Target, a putative NAD(P)H nitroreductase from Gammaproteobacteria: MDALTALTTRRSSAKLCAPAPDAQAMAHIVSAMLRAPDHALLRPWRYLQVEGEGLSALGEVFVQAMLKRDPQLTPEAQARYRNMPLRAPLMLIGILSPVEHPKVPVHEQLLSAGCGLHAALLTAHALGFGGIWRTGDLAEDAHVKQALGLAAHEQIVGFLYLGSVDGEMRDKPQPEAAAHVRQWP

Starting binder, a nanobody (VHH): QVQLQESGGGLVQPGGSLRLSCAASGFGFRAESMYWVRQAPEKGLEWVSTIKADGRTKYYKESVKGRFTVSRDNAKNTLYLQMNSLKPEDAAQYYCATSDFGLFEGFFDYRGQGTQVTVSS

Co-folded model of the target and the binder:
Amino acid sequence: MDALTALTTRRSSAKLCAPAPDAQAMAHIVSAMLRAPDHALLRPWRYLQVEGEGLSALGEVFVQAMLKRDPQLTPEAQARYRNMPLRAPLMLIGILSPVEHPKVPVHEQLLSAGCGLHAALLTAHALGFGGIWRTGDLAEDAHVKQALGLAAHEQIVGFLYLGSVDGEMRDKPQPEAAAHVRQWP
Amino acid sequence: QVQLQESGGGLVQPGGSLRLSCAASGFGFRAESMYWVRQAPEKGLEWVSTIKADGRTKYYKESVKGRFTVSRDNAKNTLYLQMNSLKPEDAAQYYCATSDFGLFEGFFDYRGQGTQVTVSS
């Protein structure tokens, strides 16, 4: 897929199945991800790749995090959280590892890490795979952070689900450019 | 299975007030963020408010700040939206919503059937 087509047709796909991107496809995805624009070459990111039994282990981490928030979770709710990582055959977890810098505030470092995850989605799409970027309460959860080995100053930027697209891809609504872009002055 | 049931909509004059309720079941309500969204004629689904599980961390669409208050009763698995100083632009079908893992492209993963709010003189 050429670059313009990838950039203008990328969309999130929540319905994912095997096969995951193989080692060669993942090498392209990682290479693109690591080219994110980065102030002062700080490289304020790290990534965890989760697949196979690692996805089940992450599901148990999610269940324990949710049980700490609500010890009265029903078995049905626990099963829902346990199965969340299993919705795709592969996950990349993006982590912001911020650096104290006199000229680069943390929010700009977060933008760099976010550009990396977006590039991963673009490359997966260009290679014929699908993905979806999720965050939410589990991404901010202290138990999840500790189980994944995050330091206190680190943040989860997102859970990037990757796999083959299962089913029909829906067209994304096209916003009106005039509503968002104006000539200045 | 996630179930969300809104109530408390109705007809109100401009400047009036309504209190919406949402009964929730089938998920870890006490442990998840909850959302109010609305859909007006000729508009898509629009985010209105967010409340985190602690019941203290709240966010509002700019146009409703100071007029709307989101709250939750975790003992009753119920979400509320107090809407004061209602304007004609607030007329919409109101939904409570939640998502697995929060933000992604498109719509929330789960929402109820909605409750209609009509503002007319």
């Amino acid at each position: 897929m050429d670059a313009l087509t990838a950039l203008t047709t990328r969309r999130s796909s929540a319905k994912l199945c095997a096969p995951a991107p193989d080692a060669q496809a993942m090498a392209h995805i990682v290479s693109a991800m690591l080219r994110a624009p980065d102030h002062a070459l700080l490289r304020p990111w790290r990534y965890l790749q989760v697949e196979g039994e690692g996805l089940s282990a992450l599901g148990e981490v999610f269940v324990q995090a949710m049980l700490k928030r609500d010890p009265q979770l029903t078995p049905e709710a626990q099963a829902r959280y346990r199965n969340m990582p299993l919705r795709a055959p592969l996950m990349l977890i993006g982590i912001l590892s911020p650096v104290e810098h006199p000229k680069v505030p943390v929010h700009e470092q977060l933008l760099s890490a976010g550009c990396g995850l977006h590039a991963a989605l673009l490359t997966a799409h260009a290679l014929g795979f699908g993905g979806i970027w999720r965050t939410g309460d589990l991404a901010e959860d202290a138990h999840v952070k500790q189980a994944l080995g995050l330091a206190a100053h680190e943040q989860i930027v997102g859970f990037l689900y990757l796999g083959s697209v299962d089913g029909e891809m829906r067209d994304k609504p096209q916003p009106e450019a005039a509503a968002h872009v104006r000539q200045w002055p | 299975q996630v179930q969300l049931q809104e109530s408390g909509g109705g007809l109100v004059q401009p400047g009036g007030s309504l209190r919406l309720s949402c009964a929730a079941s089938g998920f870890g309500f006490r442990a998840e963020s909850m959302y109010w969204v609305r859909q007006a004629p000729e508009k898509g689904l629009e985010w209105v408010s967010t409340i985190k599980a602690d019941g203290r961390t709240k966010y509002y669409k700019e146009s409703v700040k100071g007029r709307f208050t989101v709250s939750r009763d975790n003992a009753k698995n119920t979400l509320y939206l107090q809407m004061n100083s209602l304007k004609p632009e607030d007329a919409a079908q109101y939904y409570c919503a939640t998502s697995d893992f929060g933000l992604f492209e498109g719509f929330f993963d789960y929402r109820g059937q909605g409750t209609q709010v009509t503002v007319s003189s």

The site combines a helical face (target R69, D70, R80, Y81, R87), a stretch from R134 to the acidic D137 and E140, and a basic loop patch around R10, S12 and K172. The binder meets it mainly through CDR1 and CDR3. Numbering is sequential along each chain, not by an antibody scheme. All structures and changes in binding here are computed, and none has been checked by experiment.

## Mutant 1

F27→L + F101→I trades two aromatic rings for aliphatic side chains. In CDR1, F27 grazes target A77, R80 and Y81. In CDR3, F101 sits in a target pocket of F62, M84, R134, L138, F159 and Y161, with backbone hydrogen bonds to T135 and G136.

Predicted affinity decreases, and the start remains the working design. No reliable pose emerges. Isoleucine may fit the pocket poorly, but the two replacements cannot be separated.

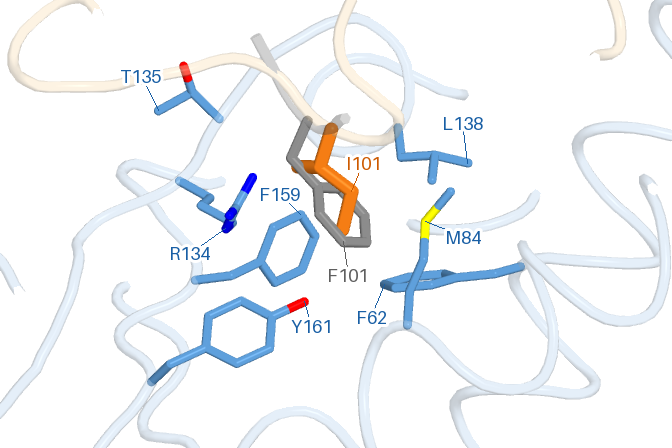
F101→I among target F62, M84, R134 and Y161, with the old side chain gray, the new one orange and target residues blue. The close-ups each come from a single predicted structure, whose polar contacts are dashed; a bond that most other predictions lack is treated as absent in the text.

## Mutant 2

F101→Y adds a hydroxyl to the ring in that pocket.

The replacement is predicted to be harmless, with no gain, and is not kept. Y101 retains most of the packing and hydrogen-bonds to target Y161, but loses the backbone bonds to T135 and G136. These changes may cancel.

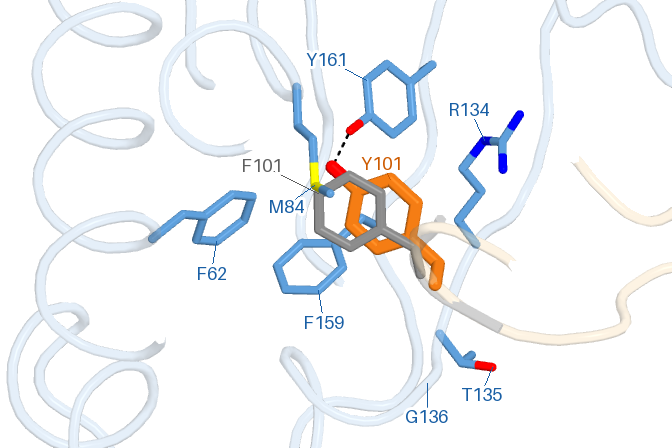
F101→Y with target F62, M84, T135, G136 and Y161.

## Mutant 3

S33→D + G102→S + D109→S spans CDR1 and CDR3. S33 hydrogen-bonds to target D137, G102 lightly touches target T135 and G136, and D109 forms a salt bridge with target R134.

Computed binding goes down sharply, and the set is dropped. The binder cannot be placed with confidence. Repulsion between D33 and target D137 is plausible, as are crowding at 102 and loss of the salt bridge.

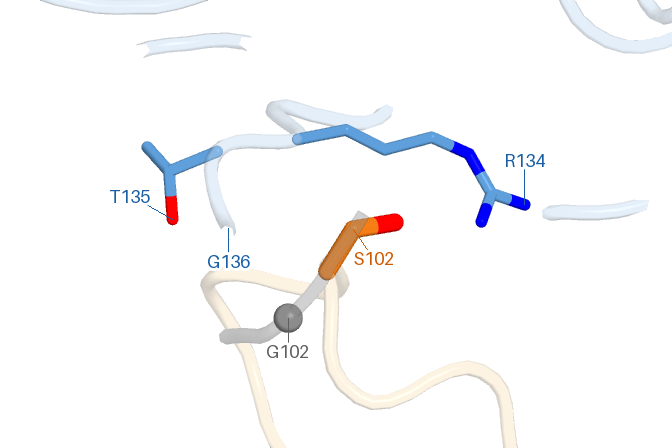
G102→S beside target R134, T135 and G136.

## Mutant 4

L103→I + F107→Y makes two conservative CDR3 changes. L103 brushes target W133 and R134, while F107 has no stable partner.

The mutant ranks level with the working design, which stays. I103 makes no lasting contact, and Y107 rests against target A14, I132 and R170. That added packing seems to be worth little.

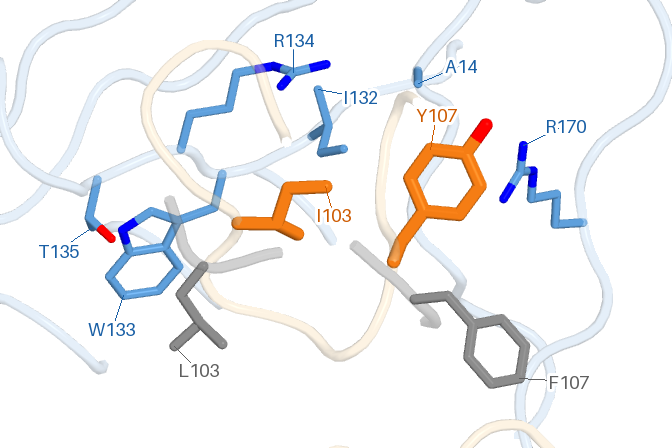
L103→I + F107→Y with target A14, I132, W133, R134 and R170.

## Mutant 5

In A31→D + F101→Y + G102→E, two acids accompany the pocket tyrosine. A31 lies against target R69 and makes a backbone hydrogen bond to it. F101 fills the pocket, and G102 skims target T135 and G136.

This is expected to be a much weaker binder and is discarded. There is no trustworthy pose. Since Y101 alone is tolerated, suspicion falls on the acids, which put bulk and charge in place of very small residues.

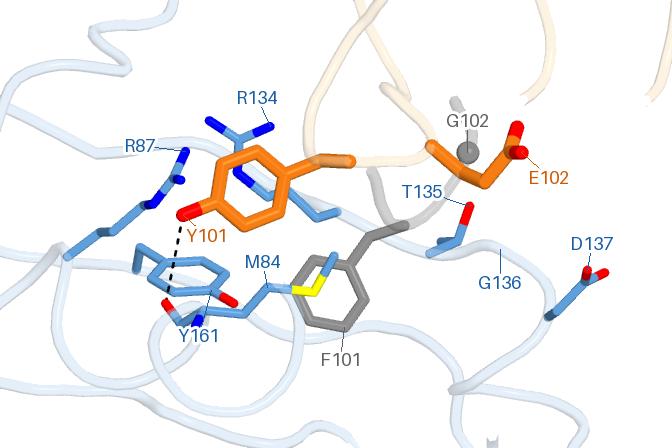
F101→Y + G102→E near target R134, T135, G136, D137 and Y161.

## Mutant 6

R30→H replaces a CDR1 arginine that forms a salt bridge with target D70 and a hydrogen bond with Q72.

The change is predicted to be harmful, so R30 stays. H30 still touches target D70 but makes neither polar interaction, probably because histidine is shorter and mostly uncharged.

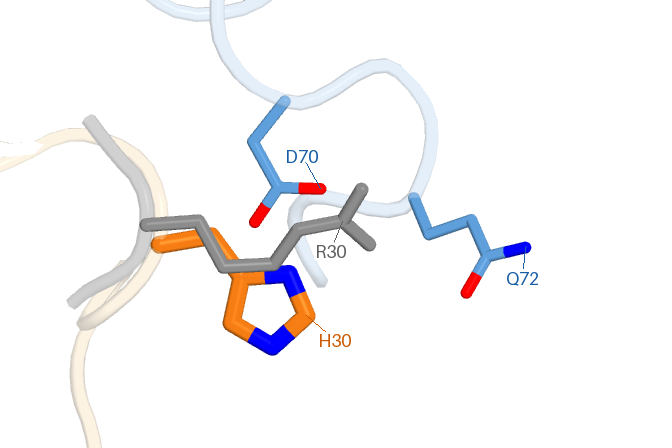
R30→H beside target D70 and Q72.

## Mutant 7

F101→G + L103→F removes the ring from the target's F62/M84 pocket and adds one where L103 grazes target W133 and R134.

Predicted affinity increases greatly, and this becomes the working design. G101 keeps the backbone bond to target T135, while F103 has no steady contact. Further along CDR3, F104 gains packing against target T135, and E105 against target R11 and K172. Glycine may let the loop settle better as a whole, although neither replacement is tested alone.

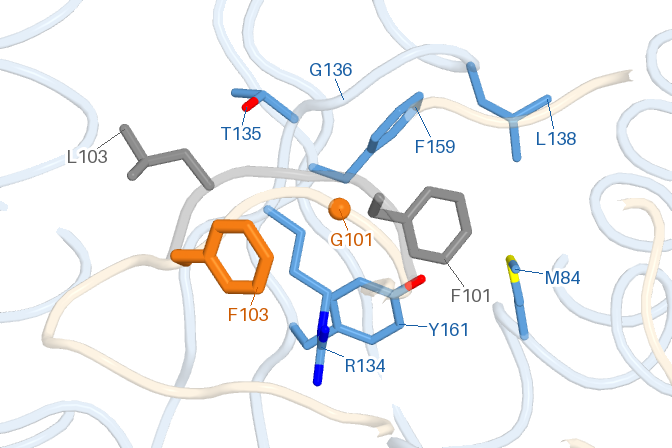
F101→G + L103→F with target M84, R134, T135, G136 and Y161.

## Mutant 8

G101→F + F103→I + F107→E restores the pocket ring alongside two other changes. G101 bonds to the backbone of target T135, F103 has no firm partner, and F107 now lies against target S12, A14 and I132.

The mutant ranks far lower and is set aside. F101 re-enters the pocket, but I103 and E107 hold no contacts, and the packing just gained by binder F104 and E105 disappears. Filling the pocket may come at the expense of the rest of the loop, though the other replacements could contribute.

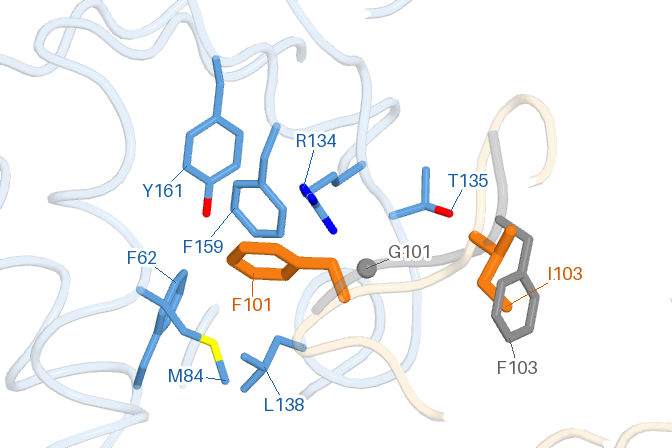
G101→F + F103→I with target F62, M84, R134, F159 and Y161.

## Mutant 9

F27→W + E32→D + D100→V alters residues facing the target helices. F27 leans on target R80. E32 touches target M66, pairs with R80 and hydrogen-bonds to Y81. D100 forms salt bridges with target R80 and R87.

Computed binding goes down steeply, and nothing is kept. W27 only brushes target A77, and D32 keeps its polar bonds but loses its packing. V100 meets target Y81, M84 and L138, with no charge to offer the arginines. Binder G28 also loses its bond to target Y81. Lost charge pairing and a loosened CDR1 are both likely causes.

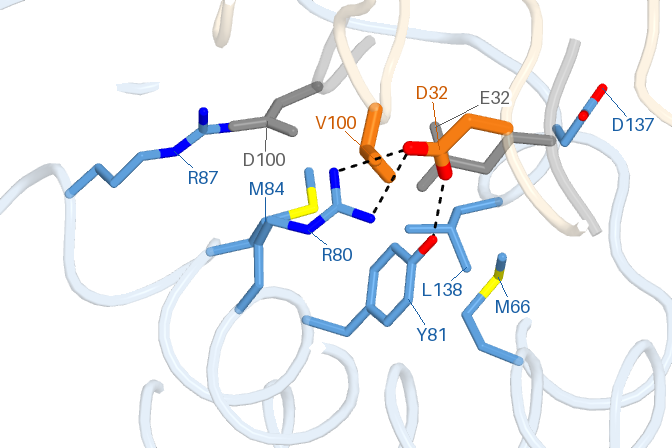
E32→D + D100→V with target M66, R80, Y81, M84 and R87.

## Mutant 10

F104→D puts an acid in place of a CDR3 ring resting on target W133 and T135.

Predicted affinity is essentially unchanged, and F104 stays. D104 forms salt bridges with target R10 and K172 and hydrogen bonds with S12. However, binder E105 gives up its own bridge to R10, so one acid may largely be substituting for another.

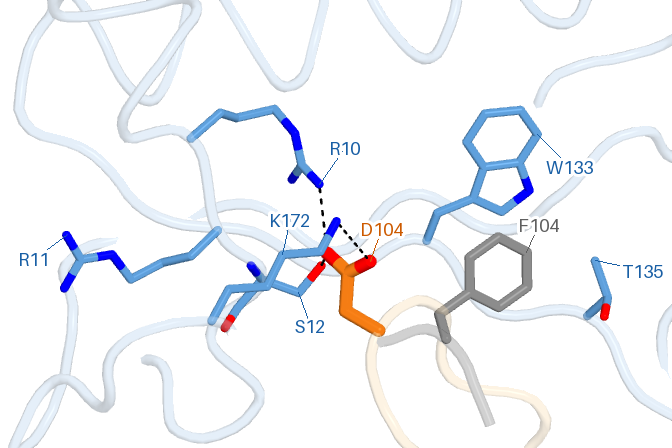
F104→D with target R10, S12, W133, T135 and K172.

## Mutant 11

K52→R + F104→E + Y110→E touches three parts of the site. K52, in CDR2, pairs with target E140. F104 lies on target W133 and T135, and Y110 on target R80.

This is expected to be a stronger binder, and all three replacements carry forward. R52 bridges both target D137 and E140, E104 engages target R10, S12 and K172, and E110 pairs with target R80. The backbone of binder F103 also gains bonds to target S12 and W133. Better charge matching probably helps. Because D104 makes similar contacts without a gain, E104 cannot be credited on contacts alone.

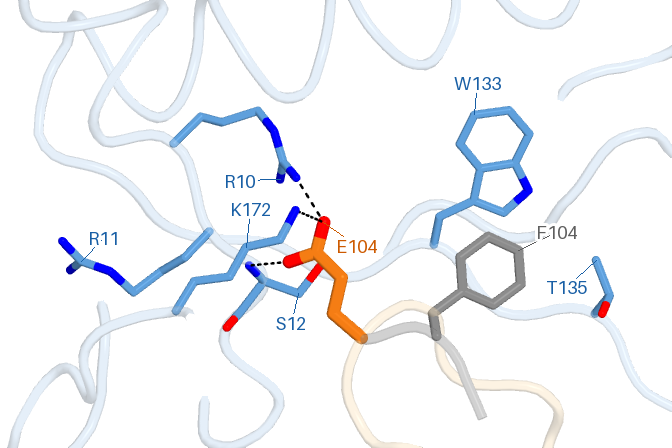
F104→E with target R10, S12, W133, T135 and K172.

## Mutant 12

Next is R30→K + D100→S + F103→M. R30 pairs with target D70, and D100 with target R87. F103 lies against target W133 and T135, with backbone bonds to S12 and W133.

The combination ranks lower and is dropped. K30 touches target D70 without a salt bridge. S100 exchanges its bridge for backbone bonds to target T135 and G136, and M103 holds only target W133. The lost ion pairs may outweigh the new backbone bonds.

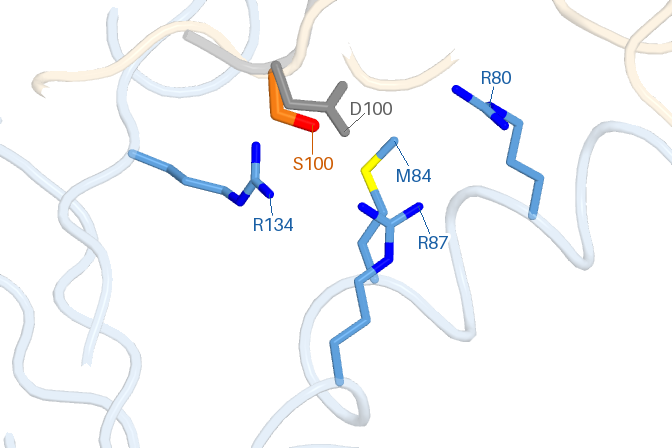
D100→S with target R80, M84, R87 and R134.

## Mutant 13

G28→M + E110→W enlarges two residues. G28, in CDR1, bonds through its backbone to target Y81, and E110 pairs with target R80.

The pair is predicted to be very harmful and is not retained. M28 packs widely, against target M66, R69, D70, L73 and Y81, yet binder A31, E32 and S33 each lose a contact. W110 scarcely reaches target R80. Methionine may push CDR1 out of position, compounding the lost salt bridge.

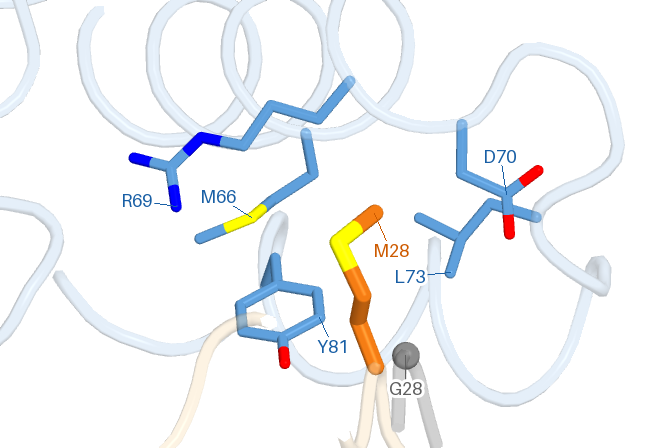
G28→M among target M66, R69, D70, L73 and Y81.

## Mutant 14

R56→S shortens a CDR2 residue with no persistent target contact.

Computed binding holds steady, and R56 stays. Serine finds no partner either, which suggests that this position lies outside the interface.

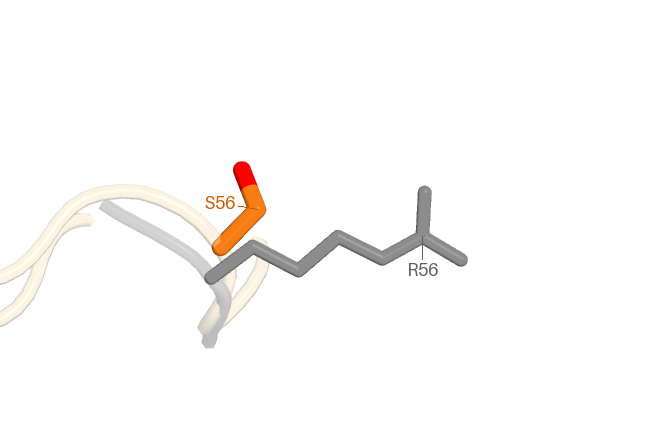
R56→S, with no target residue near enough to draw.

## Mutant 15

E32→A + R52→Y + E104→I removes a charge from each CDR. E32 hydrogen-bonds to target Y81, R52 pairs with target D137 and E140, and E104 holds target R10, S12 and K172.

Predicted affinity decreases greatly, leaving the working design as it is. A32 just grazes target D137, Y52 has no stable contact, and I104 turns to target W133. Binder E105 takes over target R10 and S12, but this apparently cannot offset polar losses across the three loops.

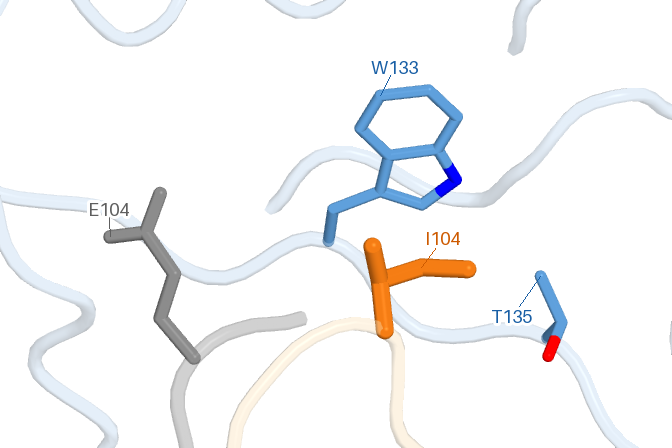
E104→I near target W133 and T135, with the old binder laid onto the new pose.

## Mutant 16

D100→Q + D109→Q turns two CDR3 acids into longer, neutral amides. D100 touches target M84 and pairs with R87, while D109 pairs with target R134.

Computed binding goes down, and both aspartates stay. Q100 keeps only the contact with target M84, and Q109 hydrogen-bonds to target R134. An amide is probably a poorer partner than a carboxylate for these arginines, though which position matters more is unresolved.

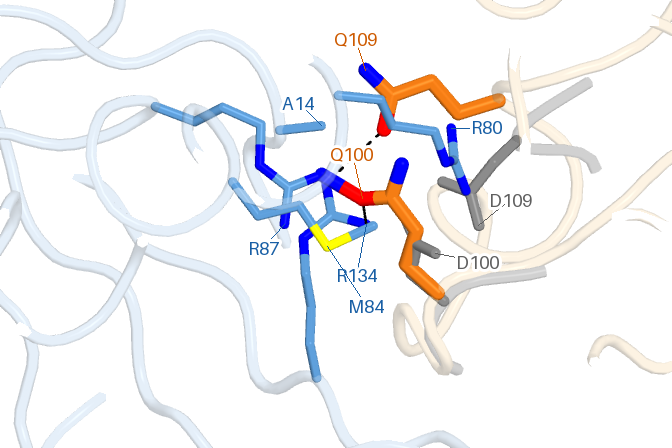
D100→Q + D109→Q with target R80, M84, R87 and R134.

## Mutant 17

F107→E replaces a CDR3 ring that has no steady target contact in the working design.

The replacement is predicted to be helpful and is kept. E107 has no stable partner either, so direct contacts do not explain the gain. Binder E105 now touches target A14 and takes over the K172 salt bridge from binder E104, while binder D109 loses its bridge to target R134. Extra negative charge may suit this basic region. The result also suggests that E107 is not the main problem in mutant 8, although the background differs.

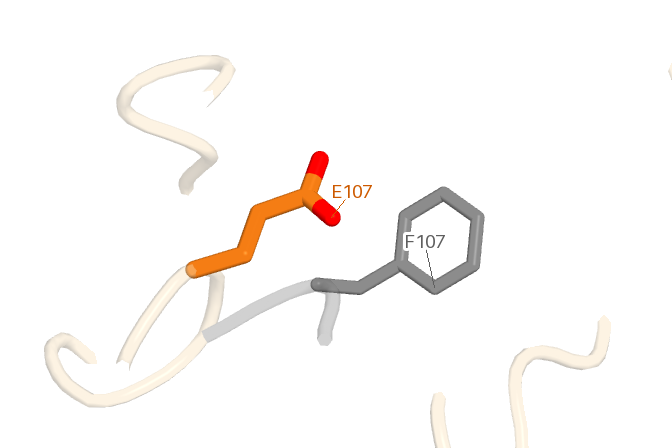
F107→E, with no target residue close enough to show.

## The resulting design

Mutant 17 is the best overall and is expected to bind far more strongly than the start. It carries K52→R + F101→G + L103→F + F104→E + F107→E + Y110→E.

Final sequence: QVQLQESGGGLVQPGGSLRLSCAASGFGFRAESMYWVRQAPEKGLEWVSTIRADGRTKYYKESVKGRFTVSRDNAKNTLYLQMNSLKPEDAAQYYCATSDGGFEEGEFDERGQGTQVTVSS

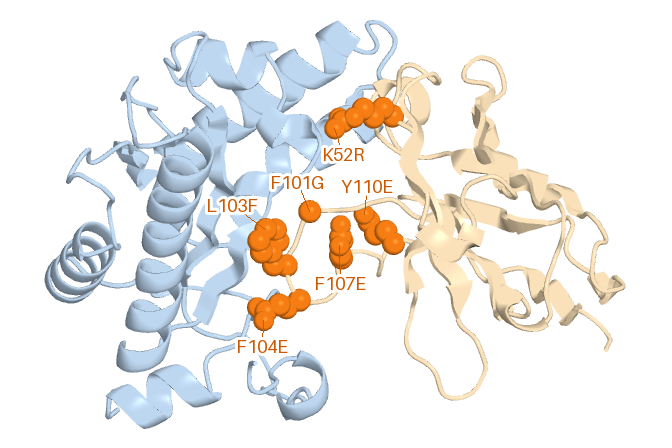
The whole final complex, with the target pale blue, the binder pale orange and side chains that differ from the start as orange spheres.

The predictions favor an acidic CDR3 against the target's basic residues. Binder D100 pairs with target R87 and R134, E104 with target R10, E105 with target K172, and E110 with target R80. An acid at 107 is favored even without a direct partner. The target's acidic spots are matched by arginine, with binder R30 at target D70 and binder R52 at target D137 and E140.

They also favor close backbone contact. Binder G101 and F103, introduced together, end up bonding along target T135 and W133. In CDR1, the small G28, A31 and S33 bond to target Y81, R69 and D137 respectively, while binder E32 reaches target R80 and Y81.

The predictions argue against histidine at binder position 30. On the less certain evidence of combined replacements, they also disfavor bulk at 28, acids at 31, 33 or 102, and loss of charge at 52 or 100. Extra hydrophobic packing is an unreliable guide here: the best-ranked design leaves the target's F62/M84 pocket without a ring from position 101.